Q: The target is a sialate O-acetylesterase domain-containing protein from Klebsiella pneumoniae: MYPGRSIAQLQKGASPELYNRVETFLAGVAEACAADGVEFEVIGIIYLQGENDNSASTTYYAAQSQTMRQNLINSCKAASGQTFDPIYLINQIGNTYINTMGVPQAQNRLPEQADKTILVGSYQGLPNPGAHLCSNSYRKLGLPLRAGTMALLLW

The starting design is a 67-residue minibinder: MHLPLRYRIPLPLSGDPDDPNPDAVVEIFLKVRVPSGDSPEERRRARRIARRVARKIVRALRRALRQ

Predicted complex (target, then binder):
Amino acid sequence: MYPGRSIAQLQKGASPELYNRVETFLAGVAEACAADGVEFEVIGIIYLQGENDNSASTTYYAAQSQTMRQNLINSCKAASGQTFDPIYLINQIGNTYINTMGVPQAQNRLPEQADKTILVGSYQGLPNPGAHLCSNSYRKLGLPLRAGTMALLLW
Amino acid sequence: MHLPLRYRIPLPLSGDPDDPNPDAVVEIFLKVRVPSGDSPEERRRARRIARRVARKIVRALRRALRQ
Repeated sequence: MYPGRSIAQLQKGASPELYNRVETFLAGVAEACAADGVEFEVIGIIYLQGENDNSASTTYYAAQSQTMRQNLINSCKAASGQTFDPIYLINQIGNTYINTMGVPQAQNRLPEQADKTILVGSYQGLPNPGAHLCSNSYRKLGLPLRAGTMALLLW
Repeated sequence: MHLPLRYRIPLPLSGDPDDPNPDAVVEIFLKVRVPSGDSPEERRRARRIARRVARKIVRALRRALRQ
């Protein structure tokens, strides 16, 4: 198994550009909606990553996270034409080095530095009554149940 | 009618969309707005359109993941 990719390698414009999957998908959504004369909005984005940036400083990963956030929001708004920002949700990685690693510190900081941004693995609370909190025990496996809960409560 | 939909876009090292351990995941929560009147027949038509659009979006996701 290859080592994982850093956030820099996943950014829009990186080579190879895995980010392009997001924009290709969004273009396909726009095409599907236009074909049937309907509109769509992006109401939420979840970004789950960080375990492959274990040597990154807090300042570096925070800056990379802000770039990723802004690009994902911009891509969604460009595809839908919506004027409002989706809610942006992130994980916090956990391991035995959490107190000495820059990534978990940057992830904890991002909601304080960016509007409509929520850390799913903290007690800051989600924007609905059915949401539940995840601790720092979150691992590389993702958060599919929380994402489903958010979709139901935003209905 | 608003149809909430969630789509998962893994960004794996191998480029394999079936990789159970992707490096990153982006999830996109959509709300598709299908115009509908109040009659049972109009609501049934709106549901058919919403389902057709959702199927097209799944196909778009599959295409995006193969790039």

How does it sit?

A: All structures and binding effects here come from computation, not experiment. The binder's second strand, from Val25 to Arg33, pairs backbone to backbone with the target's strand from Glu39 to Leu48. The binder's helix lies along the target's Arg21 to Asp36, while its first strand and following loop reach the target's Leu18, Arg21 and Phe25.

Q: The binder's Ile57, in the helix, rests against the target's Phe25 and Val29. What does I57Y do?

A: Predicted binding is weaker. Tyr57 keeps Val29 but trades Phe25 for Ala32 and Cys33, suggesting that the ring is too long for the space isoleucine fills.

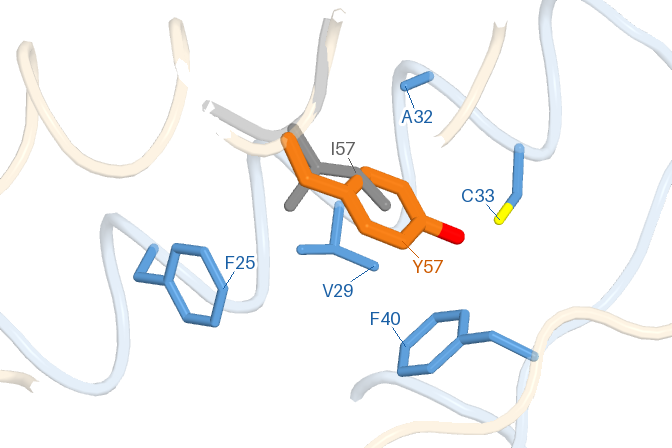
I57Y, with the old side chain gray, the new one orange, and target residues including Phe25, Val29 and Ala32 blue. Throughout, dashed lines are the polar contacts of just the one model drawn; the description keeps to bonds found in a majority of the models.

Q: The binder's Glu27 pairs with the target's Ile46 and leans against it. What about E27S?

A: Predicted affinity hardly changes. Ser27 retains both interactions, so the backbone probably matters more than the charge.

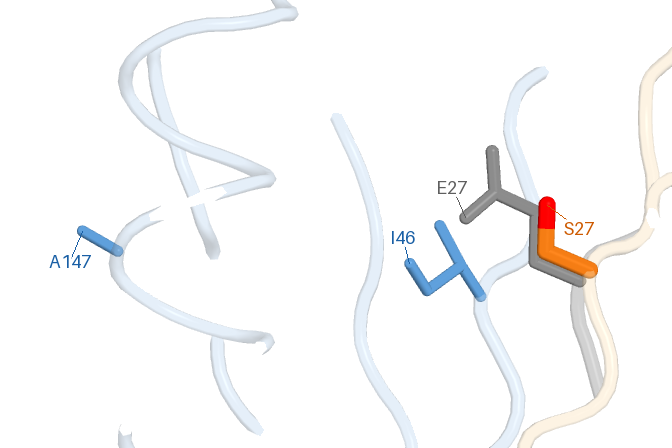
E27S with the target's Ile46 and Ala147.

Q: The binder's Leu3 grazes the target's Trp155, and its Lys56 touches Ala32 and forms a salt bridge with Asp36. What follows from L3I with K56Q?

A: The prediction stays level. Ile3 has no lasting contact, and Gln56 keeps only Ala32. The bridge seems dispensable, perhaps because the binder's Arg52 also pairs with Asp36.

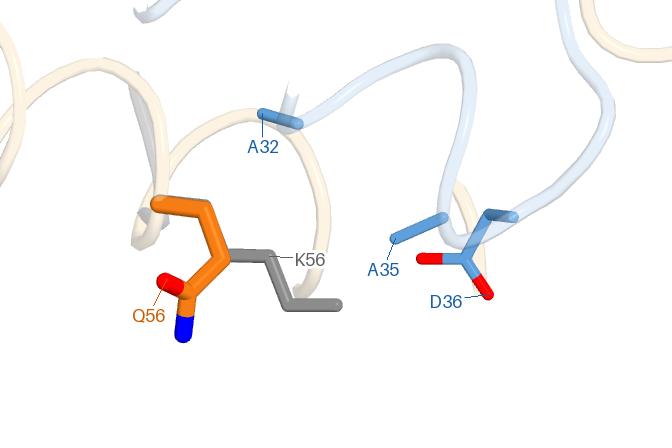
K56Q with the target's Ala32, Ala35 and Asp36.

Q: In the binder's helix, Ala60 faces the target's Gly28, and Ala64 faces Thr24 and Phe25. How do A60F and A64W fare together?

A: They come out behind in the prediction. Phe60 spans Thr24, Phe25 and Gly28, and Trp64 meets Arg21 and Thr24. The binder loses hydrogen bonds from Gly15 and Leu65 to Arg21, and from Gln67 to Thr24. Bulk may disturb the closely spaced helices, though neither edit can be blamed alone.

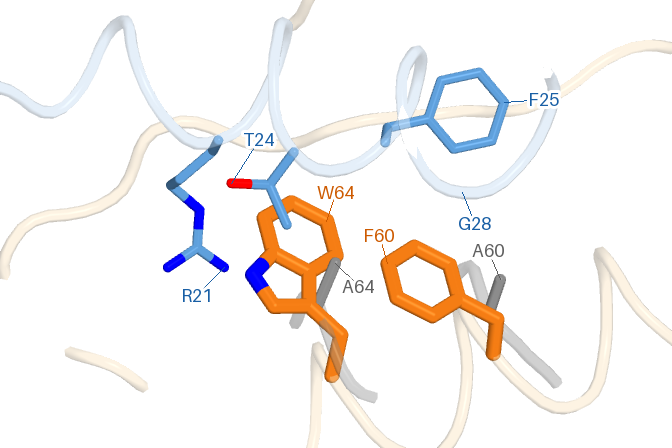
A60F and A64W with the target's Arg21, Thr24, Phe25 and Gly28, the old binder overlaid on the new pose.

Q: The binder's Val32 brushes the target's Val38, Glu39 and Phe40, and its loop residue Pro35 brushes Val38. What about V32A plus P35I?

A: Predicted binding is about the same. Ala32 settles against Phe40, while Ile35 finds no stable partner. Both original residues were marginal, so there was probably little to lose.

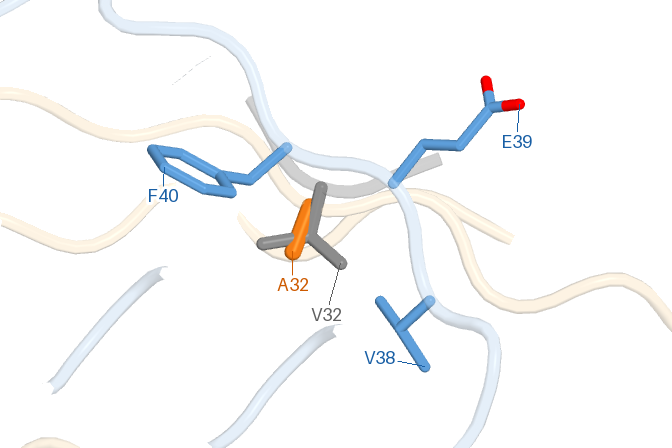
V32A with the target's Val38, Glu39 and Phe40.

Q: What if A60V alone changes the alanine facing the target's Gly28?

A: The design comes out even in the prediction. Val60 touches Phe25 as well as Gly28. A little extra size appears to fit, without a clear benefit.

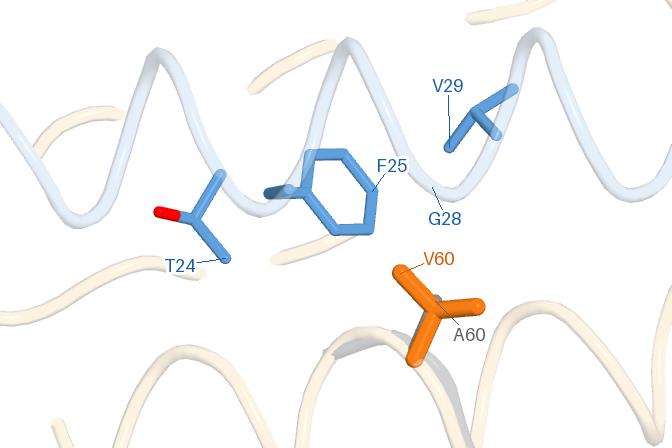
A60V with the target's Thr24, Phe25, Gly28 and Val29.

Q: The binder's Lys31 pairs with the backbone of the target's Glu41 and lies against Ile43. What does K31L do?

A: Predicted affinity is higher, making this the best design so far, and Leu31 carries forward. It has the same partners, and the binder's Leu13 gains a backbone hydrogen bond to the target's Arg5. Leucine may suit the hydrophobic Ile43, but the contacts do not settle the reason.

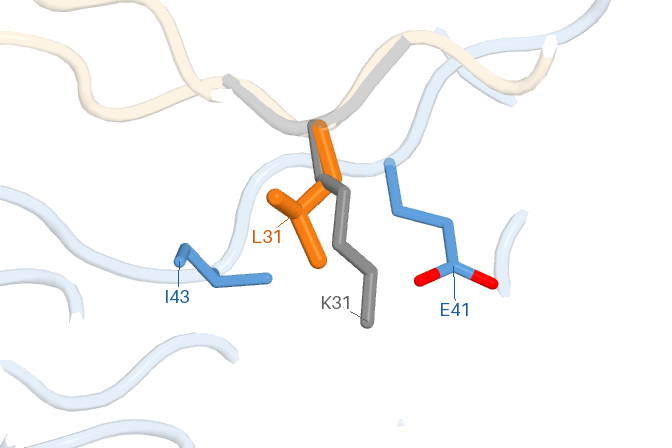
K31L with the target's Glu41 and Ile43.

Q: The binder's Pro35 just reaches the target's Val38, and its Arg52 forms a salt bridge with Asp36. What comes of P35S with R52Y?

A: It ties with the best design so far in the prediction. Ser35 makes no lasting contact, and Tyr52 rests against Asp36 without the charge pairing. The binder's Lys56 gains a hydrogen bond to the backbone of the target's Ala32, which may compensate.

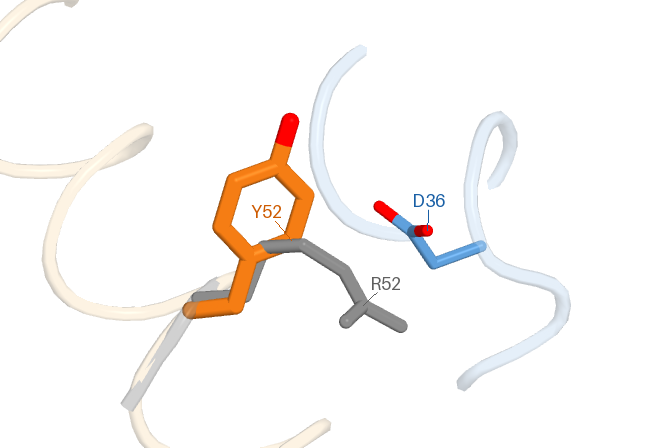
R52Y with the target's Asp36.

Q: With Leu31 in place, what does I57Y do to the isoleucine on the target's Phe25 and Val29?

A: Predicted binding is much weaker. Tyr57 again reaches Val29, Ala32 and Cys33, and now the binder's Ile28 loses Phe25 too. The ring plausibly disrupts the hydrophobic cluster shared by the binder's helix and strand.

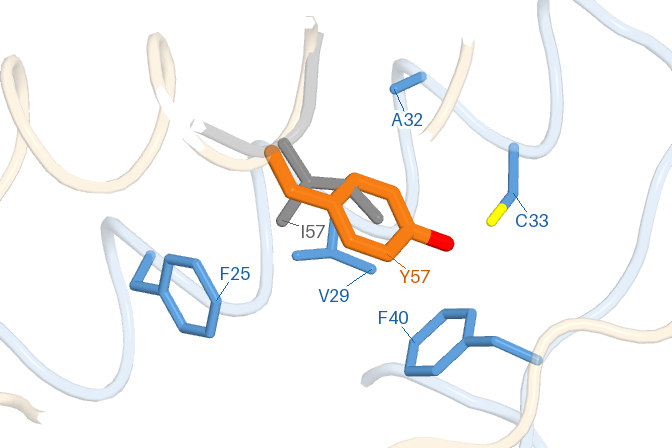
I57Y with the target's Phe25, Val29, Ala32, Cys33 and Phe40.

Q: The binder's loop residue Pro12 lies against the target's Arg21, and Leu31 pairs with Glu41 and touches Ile43. What about P12R with the reversal L31K?

A: There is no clear change in predicted affinity. Arg12 makes a backbone hydrogen bond to Arg21, and Lys31 keeps leucine's partners. The edits might offset each other, or leucine's advantage may depend on context.

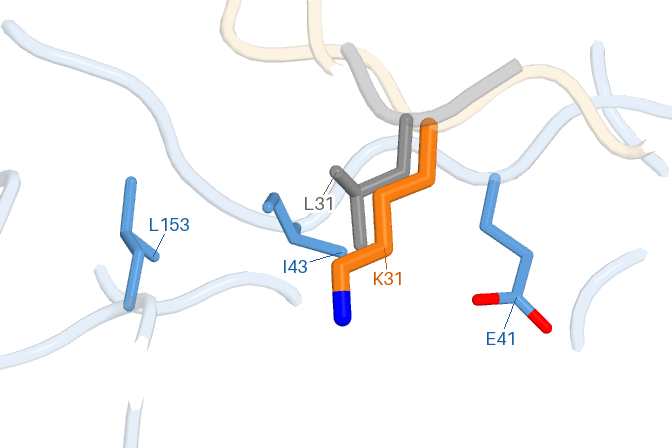
L31K with the target's Glu41, Ile43 and Leu153.

Q: At the binder's tail, Leu65 and Gln67 make backbone hydrogen bonds to the target's Arg21, and Gln67 also bonds to Asn20 and Thr24. How does L65F with Q67R compare?

A: Predicted affinity is lower. Phe65 touches Arg21 without the hydrogen bond, and Arg67 has no stable contact. Losing these polar links is a likely cause, perhaps aided by repulsion between the arginines, though the edits are not separated.

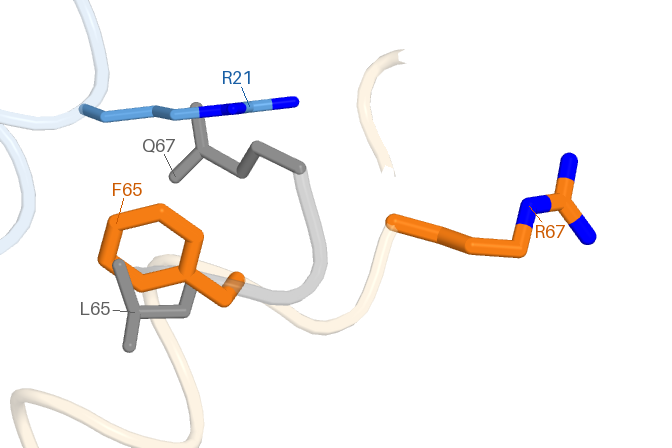
L65F and Q67R with the target's Arg21, the old binder overlaid on the new pose.

Q: The binder's Val25 pairs with the target's Leu48 and sits against it. What about V25Y?

A: Predicted binding holds steady. Tyr25 preserves both interactions, so this end of the strand appears to have room for a ring.

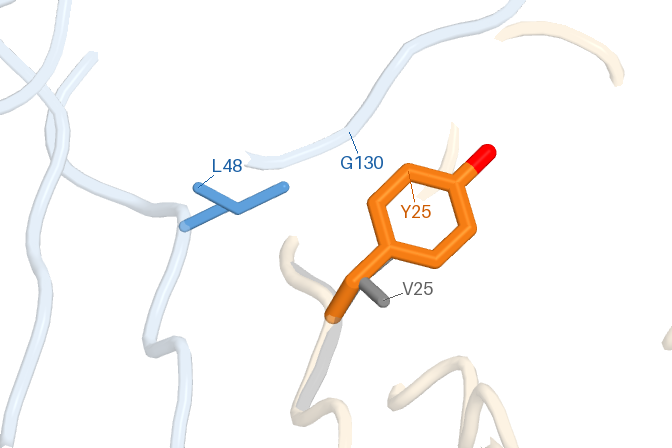
V25Y with the target's Leu48 and Gly130.

Q: The binder's Phe29 bonds to the backbone of the target's Ile43 and Gly44, and covers Gly44 and Ile46. What does F29M do?

A: The prediction is essentially unchanged. Met29 keeps those contacts, suggesting that an aromatic ring is optional.

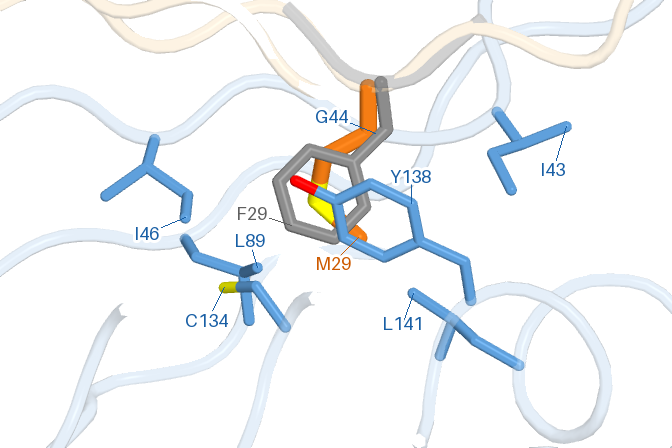
F29M with target residues including Ile43, Gly44 and Ile46.

Q: The binder's Ala64 nestles against the target's Arg21, Thr24 and Phe25. What happens with A64D?

A: It falls behind in the prediction. Asp64 touches Arg21 without forming a salt bridge and loses Phe25, while the binder's Gln67 loses its hydrogen bonds to Asn20 and Thr24. The tryptophan design also lost Phe25 here, so this spot probably suits a small, nonpolar side chain.

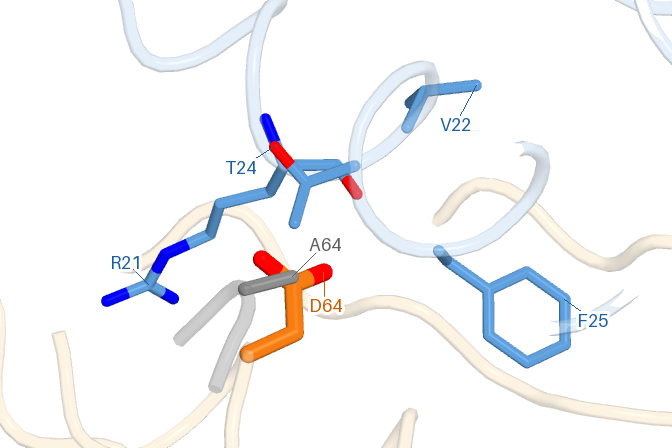
A64D with the target's Arg21, Val22, Thr24 and Phe25.

Q: What if F29M, over the target's Gly44 and Ile46, is combined with I57T, on its Phe25 and Val29?

A: Predicted affinity matches the best design so far. Met29 additionally reaches Leu153, and Thr57 keeps only Val29. Since threonine also gives up Phe25, tyrosine's predicted penalty more likely reflects bulk than that lost contact alone.

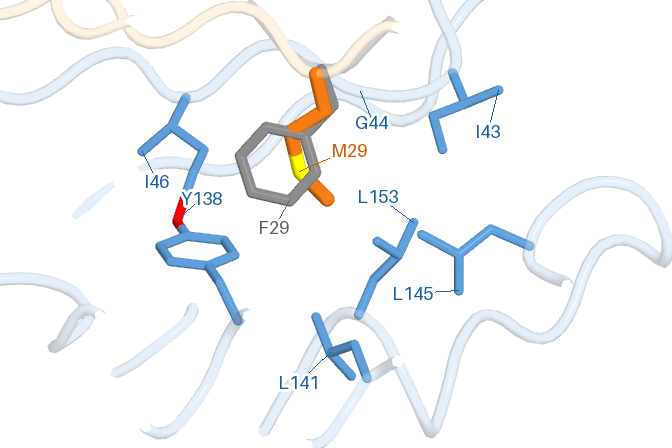
F29M with target residues including Ile43, Gly44, Ile46 and Leu153.

Q: The binder's Pro4, in the first strand, skims the target's Trp155, and its Arg66 has no lasting contact. What about P4R with R66Y?

A: Predicted binding is stronger, so both edits join Leu31 in the best design so far. Arg4 lies against Leu153, and Tyr66 stays clear of the target. The binder's Leu13 gains Ser6, Gln9 and Leu10, while its Ile9 and Pro12 release Arg21. The resettled strand and loop may explain the gain, but neither edit can take sole credit.

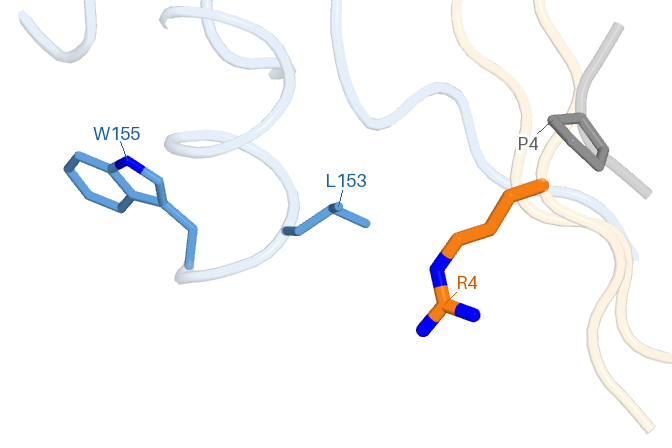
P4R with the target's Leu153 and Trp155.

Q: The binder's Phe29 now touches the target's Ile43, Gly44, Ile46, Thr149 and Leu152, and Leu31 touches Ile43. What do F29R and L31H do?

A: Predicted affinity is similar, although the pose shifts. Arg29 loses Thr149 and Leu152, His31 keeps Ile43, and both retain their backbone pairing, which may be why polar side chains are tolerated.

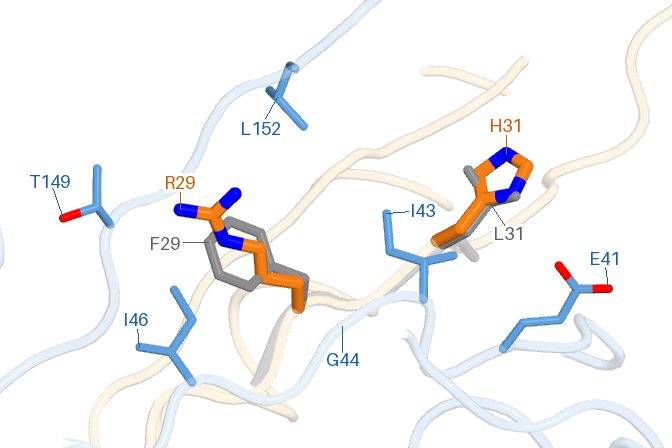
F29R and L31H with target residues including Glu41, Ile43, Gly44 and Ile46.

Q: Which design is best overall?

A: The one carrying P4R, K31L and R66Y, which is far ahead of the start in the prediction and has a confidently modelled interface: MHLRLRYRIPLPLSGDPDDPNPDAVVEIFLLVRVPSGDSPEERRRARRIARRVARKIVRALRRALYQ

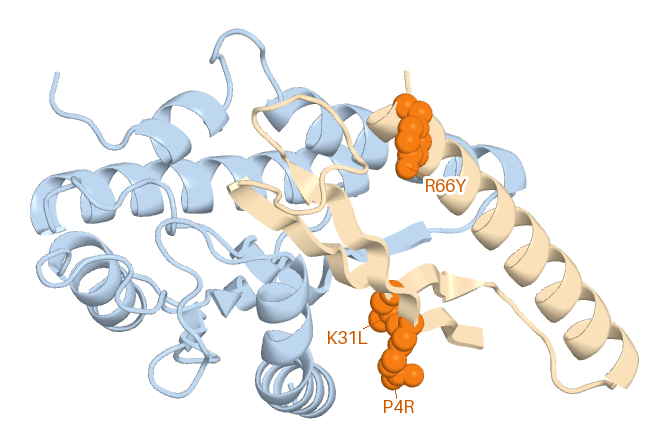
The final complex, with the target pale blue, the binder pale orange and the changed side chains as orange spheres.

Q: What does this target want from a binder?

A: The predictions favor a strand that pairs with the target's Glu39 to Leu48 through binder positions 25, 27, 29, 31 and 33. Side chains at 25, 27 and 29 can vary, and leucine at 31 helps in at least one context. Beside this strand, the binder's Tyr7, Ile9, Ile28, Leu30, Ile57 and Leu61 form a hydrophobic cover over the target's Phe25 and Val29, though only position 57 is probed.

The helix is favored with compact side chains: isoleucine or threonine at 57, alanine or valine at 60, and alanine at 64. Either salt bridge to the target's Asp36 appears expendable on its own, and Arg4 with Tyr66 is favored as a pair. The predictions argue against tyrosine at 57, aspartate at 64, large rings at both 60 and 64, and Phe65 combined with Arg67.